Fitting a Helical Minibinder to Inorganic Pyrophosphatase Ppa

The site on inorganic pyrophosphatase Ppa from Spirochaetota posed a problem of mixed chemistry. Aromatic rings, prolines and aliphatic side chains lay across its strands, loops and a helix, interspersed with polar groups. A binder had to cover the nonpolar surface without stranding groups that would otherwise hydrogen-bond to water.

The target sequence was: MSIRKYLSTAPLFDITRYESEEDFTQDCIAFEGAPKKHPYDPDKLLLIIKPFSSNTTFYEFRVKDIRHAENMPSIVTDSGSNLFMARLWIRRGSMGVKYEPFEVGDTIKYYHDSELLHQVLTDRE

The starting design, a four-helix minibinder of 93 residues, was: SEERIRRINEIIRALLGRLFRIVVDAADEGISEEEKEELRKEARRALKILRALFRKGFMDPEEIRSFKLAYGLLAQSFGDEELADQAEEVANQ

Co-folded model of the target and the binder:
């Protein structure tokens, strides 16, 4: 049983593992984003699409479907935020999972002002 | 009632959206330790609420998948052993 495969701050993505020959573009589709290790499955990888937009999407890919990976220029925001970015070339016809995060809103009112939430959380089953 | 269920689902989805935002913000190479610790505290609060709603059966299948993923990502992002134990428990339900 493995509880904590990915708790390290060591580099999570080694781009050199995915270098391949020049013909990969014919049978692949490119996806650009910030890569992260999958928290439960070492044979999967997550890619954060448009990490600085308010509606960030996460894609889940099987590592074996990555034919090639390459560096992207870092994106620096007005606030100075910076993420490691990569372009992943995924084999056409691969199966993947898309997680569309729900729209980010002001959540503070749900912590302090929701009588409904308080009632639900204190009810017995 | 349909209105009560709809409002609860709005809360679930708002908190999930915030949690994924925290995953991204915690990965910022320029984040201070103080800022990251504040994000960790917020994540723990939101996860506690979501965990309770999950156990009471208020989440639909899409919400459950996103909740399980966010839990694991946050445990990973913060190197938080308590969150990792909780994430594994939730993933097995």
């Amino acid at each position: 049983m493995s509880i904590r495969k990915y708790l390290s701050t060591a580099p999570l993505f080694d781009i050199t593992r995915y270098e391949s020959e020049e013909d990969f573009t014919q049978d692949c589709i490119a996806f650009e984003g910030a890569p992260k290790k999958h928290p439960y499955d070492p044979d999967k990888l997550l890619l954060i699409i448009k990490p600085f937009s308010s509606n960030t999407t996460f894609y889940e890919f099987r590592v074996k479907d990555i034919r090639h990976a390459e560096n992207m220029p870092s994106i620096v925001t007005d606030s100075g935020s910076n993420l490691f970015m990569a372009r992943l070339w995924i084999r056409r016809g691969s199966m993947g999972v898309k997680y569309e995060p729900f729209e980010v809103g002001d959540t503070i009112k749900y912590y302090h002002d929701s009588e409904l939430l308080h009632q639900v959380l204190t009810d017995r089953e | 009632s349909e209105e009560r269920i709809r409002r609860i689902n709005e809360i679930i989805r708002a908190l999930l959206g915030r949690l994924f935002r925290i995953v991204v913000d915690a990965a910022d190479e320029g984040i201070s330790e103080e800022e990251k610790e504040e994000l960790r505290k917020e994540a723990r609060r939101a996860l506690k609420i979501l965990r309770a709603l999950f156990r009471k059966g208020f989440m639909d299948p899409e919400e459950i998948r996103s909740f399980k993923l966010a839990y694991g990502l946050l445990a990973q992002s913060f190197g938080d052993e308590e969150l990792a134990d909780q994430a594994e428990e939730v993933a097995n339900q």

All structures here were computed, and every verdict on binding came from prediction rather than measurement. At each step a script made replacements in the incumbent, the best binder so far, and the variant was compared with it.

The first step made Leu53Val in helix 2, with Glu81Gln and Glu88Ala in helix 4, and predicted affinity was about the same. The binder's Leu53 had rested against target Leu117 and Leu121, whereas the shorter valine only grazed Leu121. Ala88 gave up a contact with target Ile3, and position 81 contributed little in either form. These peripheral contacts appeared dispensable, and the starting design remained the incumbent.

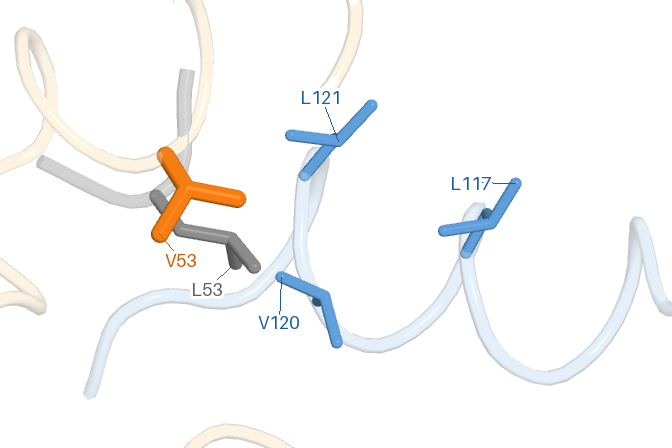
Leu53Val is shown beside target Leu117, Val120 and Leu121, with the old side chain gray, the new one orange and target residues blue. Only one of the repeated predictions is pictured each time, with dashes for its possible hydrogen bonds; a bond that most other predictions lack is treated as absent in the text.

Asn9Arg and Arg13Lys, both in helix 1, produced no appreciable predicted change and were not kept. Position 9 had no stable target contact before or after. Lysine at 13 lay against target Phe102 as arginine had, presumably because both offer a ring a stretch of methylene groups.

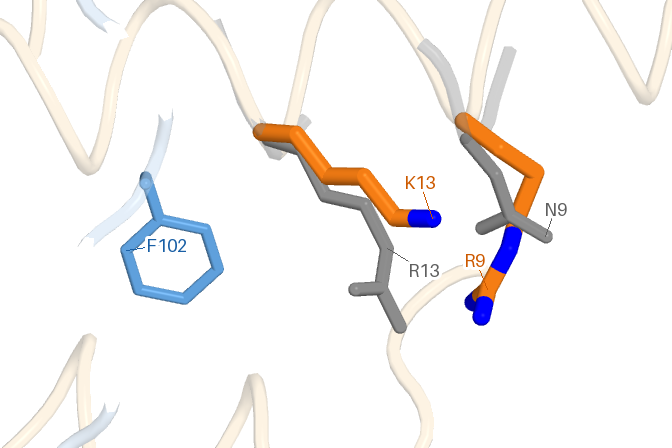
Arg13Lys and Asn9Arg are shown with target Phe102.

The next step combined Arg7Phe in helix 1 with Leu69His and Leu73Met in helix 3, and gave a large predicted loss. The model could no longer place the binder reliably, so there were no new contacts to read. Previously, the binder's Arg7 had touched target Leu116, while its two leucines shared target Pro39 and Leu46, with Tyr99 and Phe58 on either side. A polar histidine may have suited that greasy patch poorly, but the three effects could not be separated.

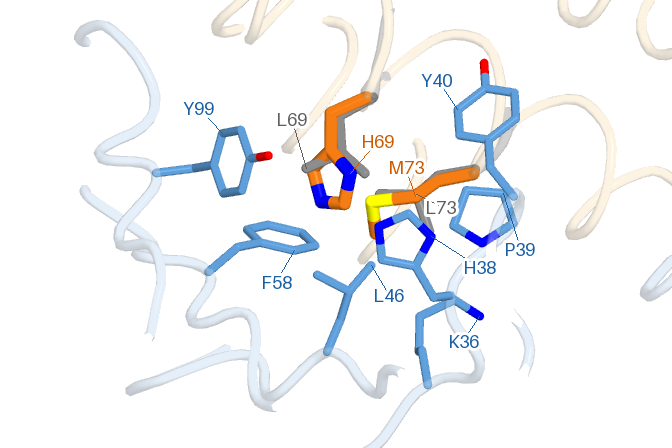
Leu69His and Leu73Met are laid onto the earlier design's pose, near target Pro39, Leu46, Phe58 and Tyr99.

With Arg4Trp in helix 1 and Glu88Ser in helix 4, the variant was about as likely to bind, by the model, and the incumbent stood. Tryptophan kept arginine's contact with target Leu116 and exchanged a salt bridge to Asp123 for packing on Val120. Serine hydrogen-bonded to the backbone of target Ile3, where glutamate had simply leaned on that residue. Neither exchange brought an evident advantage.

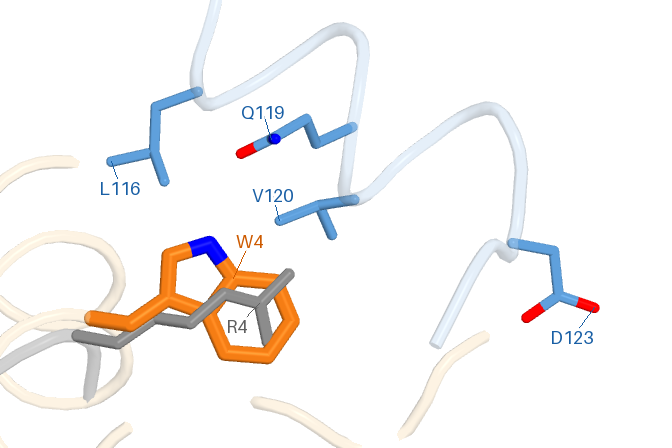
Arg4Trp is shown with target Leu116, Gln119, Val120 and Asp123.

Ile8Val in helix 1, together with Tyr71Trp and Gly72Val in helix 3, made a far poorer predicted binder, with no dependable docked arrangement. In the incumbent, Ile8 covered target Leu116 and Val120, Tyr71 brushed target Tyr40, and the backbone of Gly72 hydrogen-bonded to that same tyrosine. Glycine permits a very close approach, which a branched valine could have obstructed, although either companion might also have contributed.

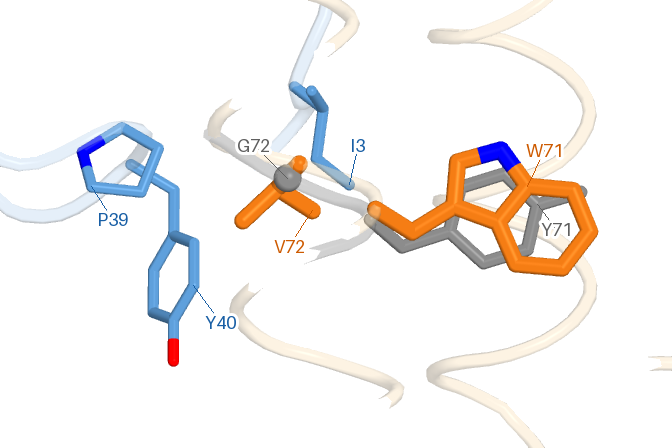
Gly72Val and Tyr71Trp are shown near target Ile3, Pro39 and Tyr40.

A step with Glu62Asp and Gly72Ala in helix 3 and Gln86Glu in helix 4 lowered predicted affinity. Aspartate lost the contact that glutamate had made with target Phe102, and position 86 stayed clear of the target. Alanine packed against target Pro39 and Tyr40, but the backbone hydrogen bonds to Tyr40 from binder positions 68 and 72 disappeared. Even a methyl group may have been enough to disturb the fit.

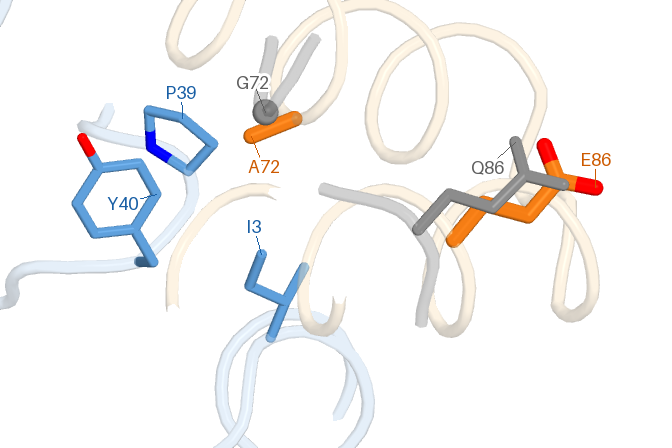
Gly72Ala and Gln86Glu are shown with target Ile3, Pro39 and Tyr40.

Ser77Glu in helix 3, with Asp85Met and Glu88Phe in helix 4, left the prediction level and was set aside. Glutamate formed a salt bridge with target Lys36, which serine had scarcely reached, while methionine surrendered aspartate's salt bridge with target Arg4. Phenylalanine extended the contact at 88 from target Ile3 to Arg4 and Leu7. The changes may have cancelled, or these edges may have mattered little.

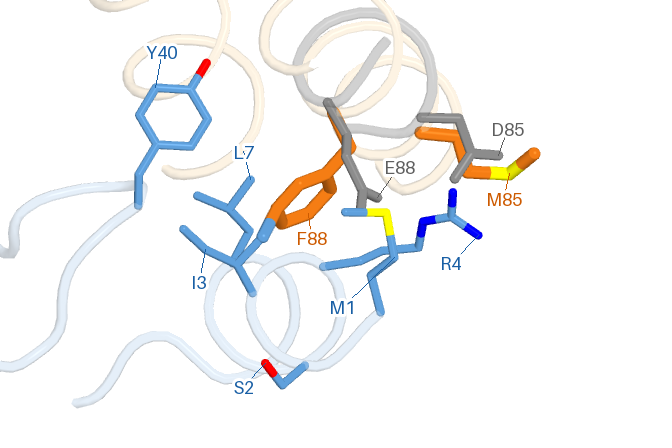
Glu88Phe and Asp85Met are shown beside target Ile3, Arg4, Leu7 and Tyr40.

In helix 2, Glu42Lys and Ala46Gly were expected neither to help nor to hurt. Lysine lost glutamate's glancing contacts with target Thr107 and Tyr111, and glycine lost alanine's packing on Tyr111. This stretch of the binder seemed to supply little of the interface, and the incumbent was unchanged.

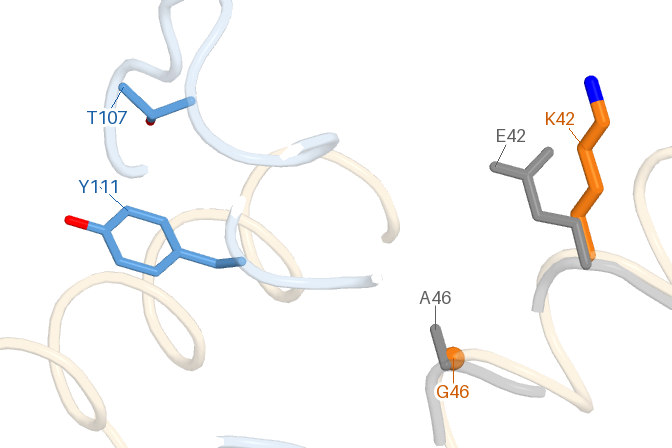
Glu42Lys and Ala46Gly are shown with target Thr107 and Tyr111.

Predicted affinity also held steady with Arg4Tyr and Leu15Met in helix 1, and neither was retained. Like tryptophan, tyrosine at 4 covered target Leu116 and Val120 at the expense of the salt bridge to Asp123. Methionine kept leucine's contact with target Tyr111 but not with Thr107. Position 4 apparently accepted either a charged chain or an aromatic ring.

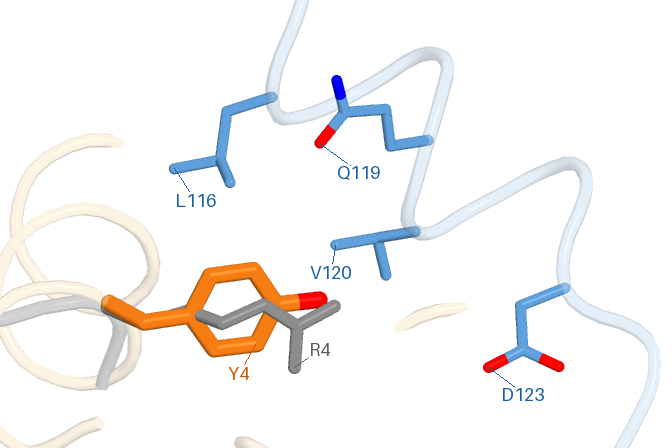
Arg4Tyr is shown with target Leu116, Gln119, Val120 and Asp123.

The following step made Leu15Phe in helix 1, Glu29Gln in the loop after it and Ser66His in helix 3, and yielded a predicted gain. Phenylalanine added target Tyr110 to leucine's partners, Thr107 and Tyr111. Glutamine preserved the hydrogen bonds to target Asn82 and also packed against it. Where serine had hardly reached target Tyr99 and Phe102, histidine lay against both and hydrogen-bonded to the backbone of Glu100. Rings meeting rings offered a plausible explanation, though no single replacement could be credited. All three entered the new incumbent.

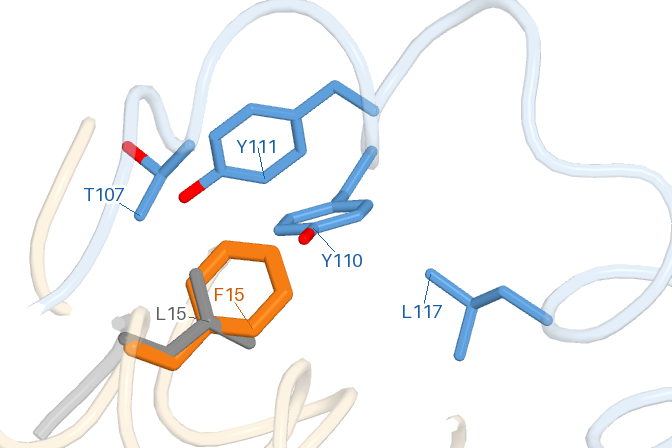
Leu15Phe is shown among target Thr107, Tyr110, Tyr111 and Leu117.

Gly17Asn in helix 1 and Phe58Tyr in the loop after helix 2 gave a better predicted binder, and both were carried forward. Glycine had only skimmed target Phe102 and Val104; asparagine packed on Pro101 and Phe102 and hydrogen-bonded to the Phe102 backbone. The binder's Tyr58 kept the existing contact with target Val120. Elsewhere, binder Arg21 gained a hydrogen bond to target Thr56, while Phe15 lost touch with target Thr107 and Tyr110. An amide that both filled space and satisfied a backbone group was the likelier source of the gain, but it was not tested alone.

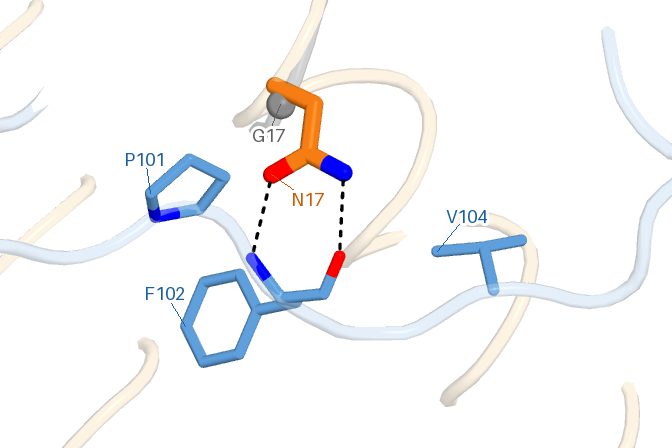
Gly17Asn is shown with target Pro101, Phe102 and Val104.

Lys56Met in helix 2 and Ser77Gly in helix 3 made essentially no predicted difference and were dropped. Methionine stayed on target Val120 and exchanged Leu121 for Arg124, while glycine lost serine's faint contact with target Lys36. The hydrocarbon portion of the binder's lysine thus seemed to serve without any need for its charge.

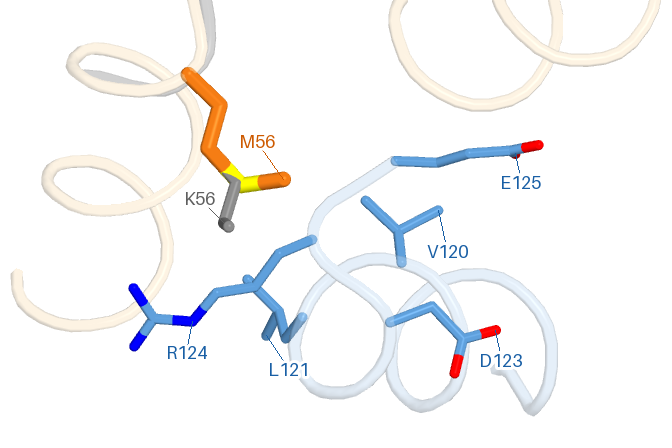
Lys56Met is shown near target Val120, Leu121, Asp123 and Arg124.

The reversion Phe15Leu in helix 1, with Leu69Glu in helix 3 and Ala87Leu in helix 4, was expected to hurt greatly. Leucine at 15 still met target Tyr111, and leucine at 87 reached target Ile3, where alanine had only brushed Tyr40. Glutamate at 69, however, lost target Pro39 and Leu46 and kept only a trace of contact with Tyr99. A carboxylate is costly to strip of water against a nonpolar surface. That made it the leading suspect, consistent with the earlier loss involving histidine at this position.

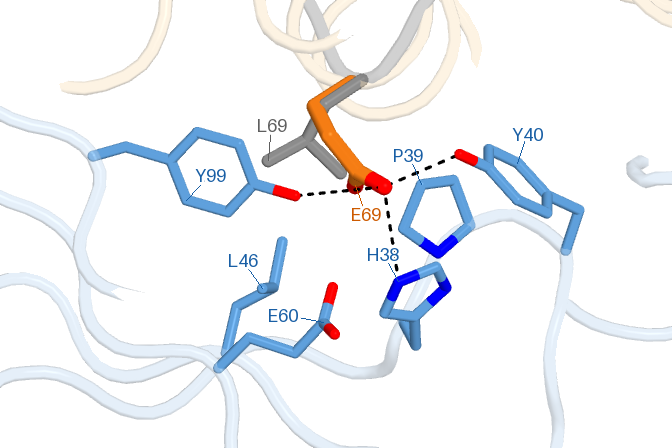
Leu69Glu is shown among target Pro39, Tyr40, Leu46, Glu60 and Tyr99.

After Arg7Lys and Ala14Leu in helix 1 and Leu73Phe in helix 3, predicted affinity was much lower. Lysine retained the contact with target Leu116. Leucine at 14 left alanine's partner, target Tyr111, for Val104, Gly105, Thr107 and Tyr110. Phenylalanine at 73 kept target Pro39, Leu46 and Phe58 and added Lys36. The contacts did not explain the loss, although crowding by either larger side chain was possible.

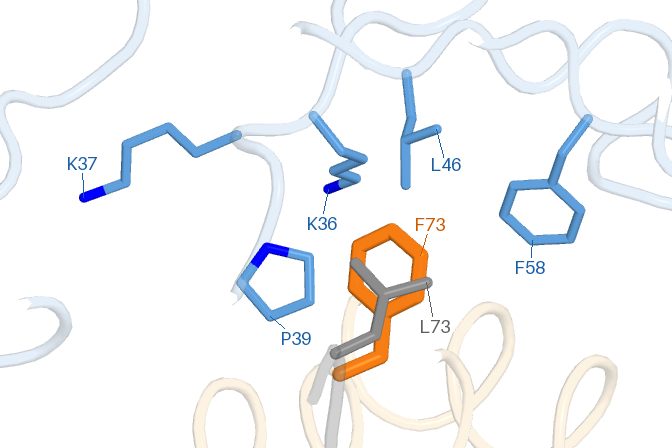
Leu73Phe is shown with target Lys36, Lys37, Pro39, Leu46 and Phe58.

A variant with Leu53Met in helix 2 and Tyr71Val and Gly72Met in helix 3 was less likely to bind, by the model. Position 53 shifted from target Leu117 and Leu121 to Val120, and position 71 lost its light touch on target Tyr40. Methionine at 72 packed on target Pro39 and Tyr40, but the backbone hydrogen bonds from binder positions 68 and 72 vanished, as they had with alanine. Binder Leu69 also parted from target Leu46, suggesting that helix 3 had been displaced.

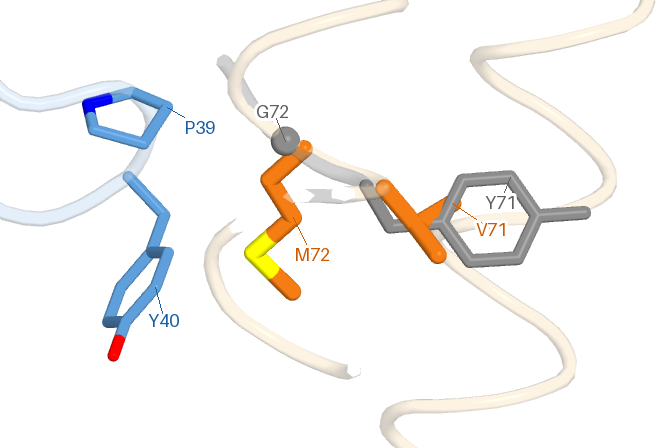
Gly72Met and Tyr71Val are shown beside target Pro39 and Tyr40.

Pairing Arg13Trp in helix 1 with Leu73Phe in helix 3 brought a large predicted loss. Phenylalanine again added target Lys36 to leucine's contacts. Tryptophan met target Pro101 instead of Phe102, and Phe102 also lost its packing with binder Leu16 and Glu62 and its hydrogen bond with binder Asn17. Either replacement could have been responsible, but two large losses sharing Phe73 suggested that its ring fitted the patch less well than leucine.

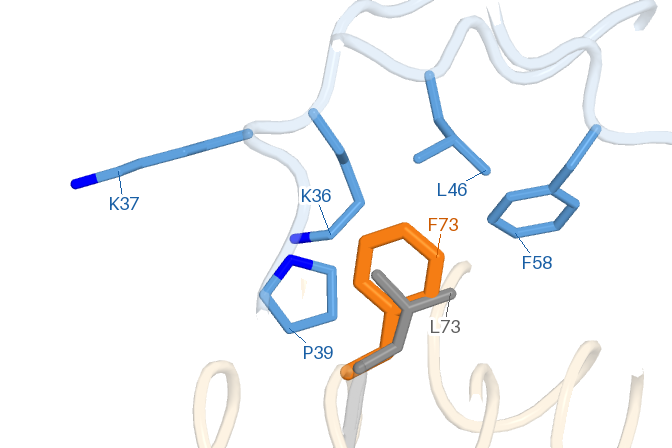
Leu73Phe is shown against target Lys36, Pro39, Leu46 and Phe58.

Arg7Gln in helix 1 and Arg45Asn in helix 2 left predicted affinity about where it was, so the incumbent stayed. Glutamine rested on target Leu116 as arginine had, and asparagine lost only a marginal contact with target His112. Neither positive charge appeared necessary.

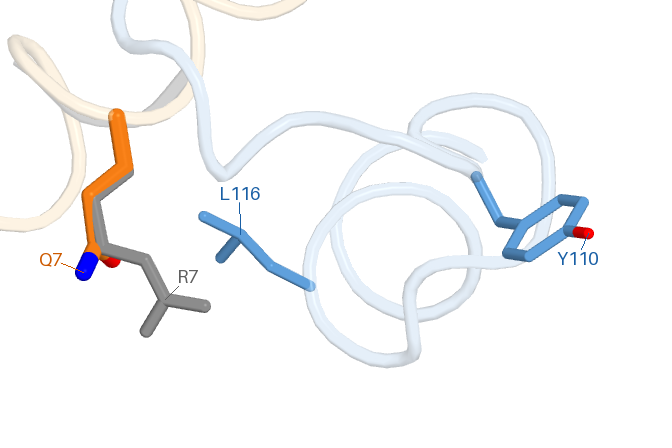
Arg7Gln is shown with target Tyr110 and Leu116.

Glu63Leu and Gly72Leu, both in helix 3, made a poorer predicted binder. Leucine at 63 preserved glutamate's contact with target Phe102. Leucine at 72 packed on target Pro39 and Tyr40, while the backbone hydrogen bonds to Tyr40 were lost once more, along with the contact between binder Leu69 and target Leu46. Although never made alone, every enlargement of Gly72 had accompanied a predicted loss, which pointed to a need for close backbone approach.

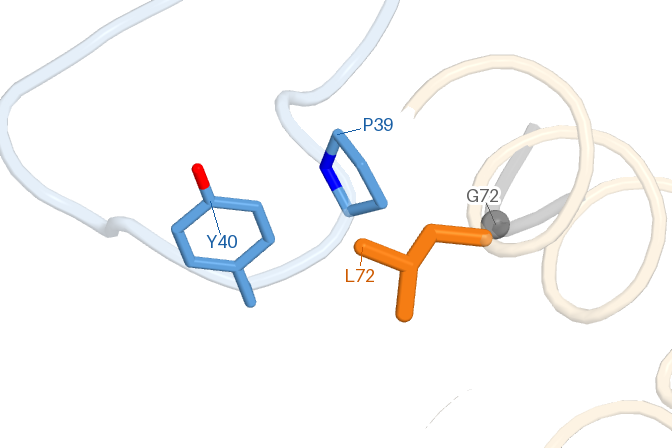
Gly72Leu is shown beside target Pro39 and Tyr40.

Ala14Ser and Phe20Tyr in helix 1, with Asp28Gln in the following loop, were predicted to be roughly neutral and were not adopted. Serine left target Tyr111 and only grazed Val104 and Tyr110, while tyrosine at 20 maintained the packing on target Phe58. Glutamine gave up aspartate's hydrogen bonds to target Ser81 and Asn82, but still touched Ser81 and now reached Phe52. The new packing may have compensated, or those exposed bonds may have been worth little.

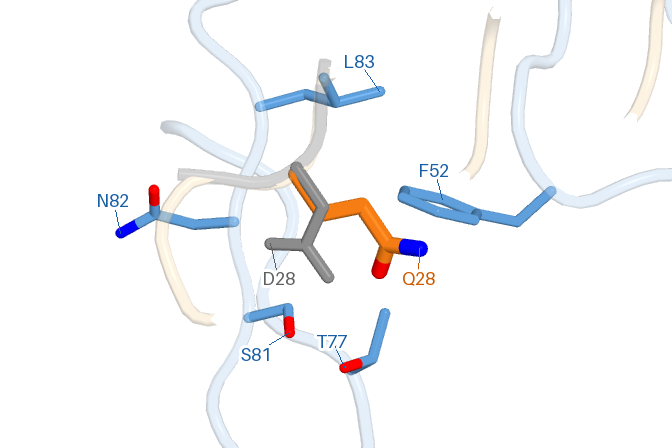
Asp28Gln is shown near target Phe52, Ser81, Asn82 and Leu83.

The best design overall carried Leu15Phe, Gly17Asn, Glu29Gln, Phe58Tyr and Ser66His. It was a far better predicted binder than the start, with a confidently modelled interface.

Its sequence was: SEERIRRINEIIRAFLNRLFRIVVDAADQGISEEEKEELRKEARRALKILRALFRKGYMDPEEIRHFKLAYGLLAQSFGDEELADQAEEVANQ

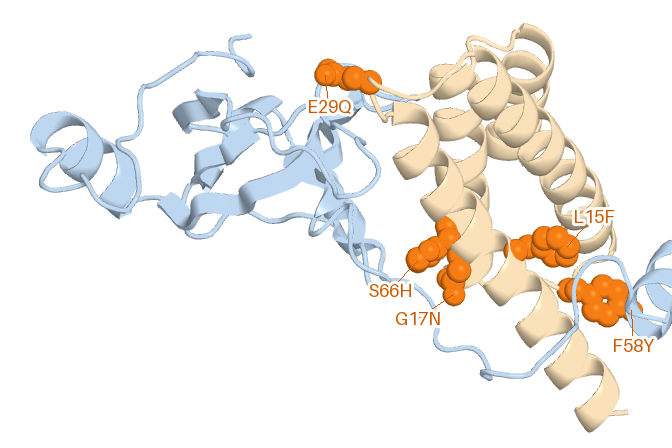
The whole final complex is shown with the target pale blue, the binder pale orange and the side chains that differ from the start as orange spheres.

Taken together, the predictions favored a close, nonpolar fit of helix 3 against target Pro39, Tyr40, Leu46 and Phe58. This meant leucines at binder positions 69 and 73, and glycine at 72, where the backbone could hydrogen-bond to Tyr40. Around target Tyr99, Pro101 and Phe102 they favored side chains that combined packing with polarity, namely the binder's Asn17 and His66. The preferred design also had an aromatic ring at 15 against target Tyr111, glutamine at 29 on target Asn82 and tyrosine at 58 on target Val120, though each arrived with other replacements. Binder Ile8, Phe20, Val24 and Ile49 supplied further nonpolar contact, and Arg21 hydrogen-bonded to the target's loop at Pro51, Ser53 and Thr56.

Binder positions 4, 56, 77 and 88 accepted varied chemistry without predicted benefit. The predictions argued against any side chain at 72, a polar or charged group at 69 and a ring at 73, and less certainly against a bulky ring at 13 or a large side chain at 14. They favored additional contact only where it left the close fit at the center undisturbed.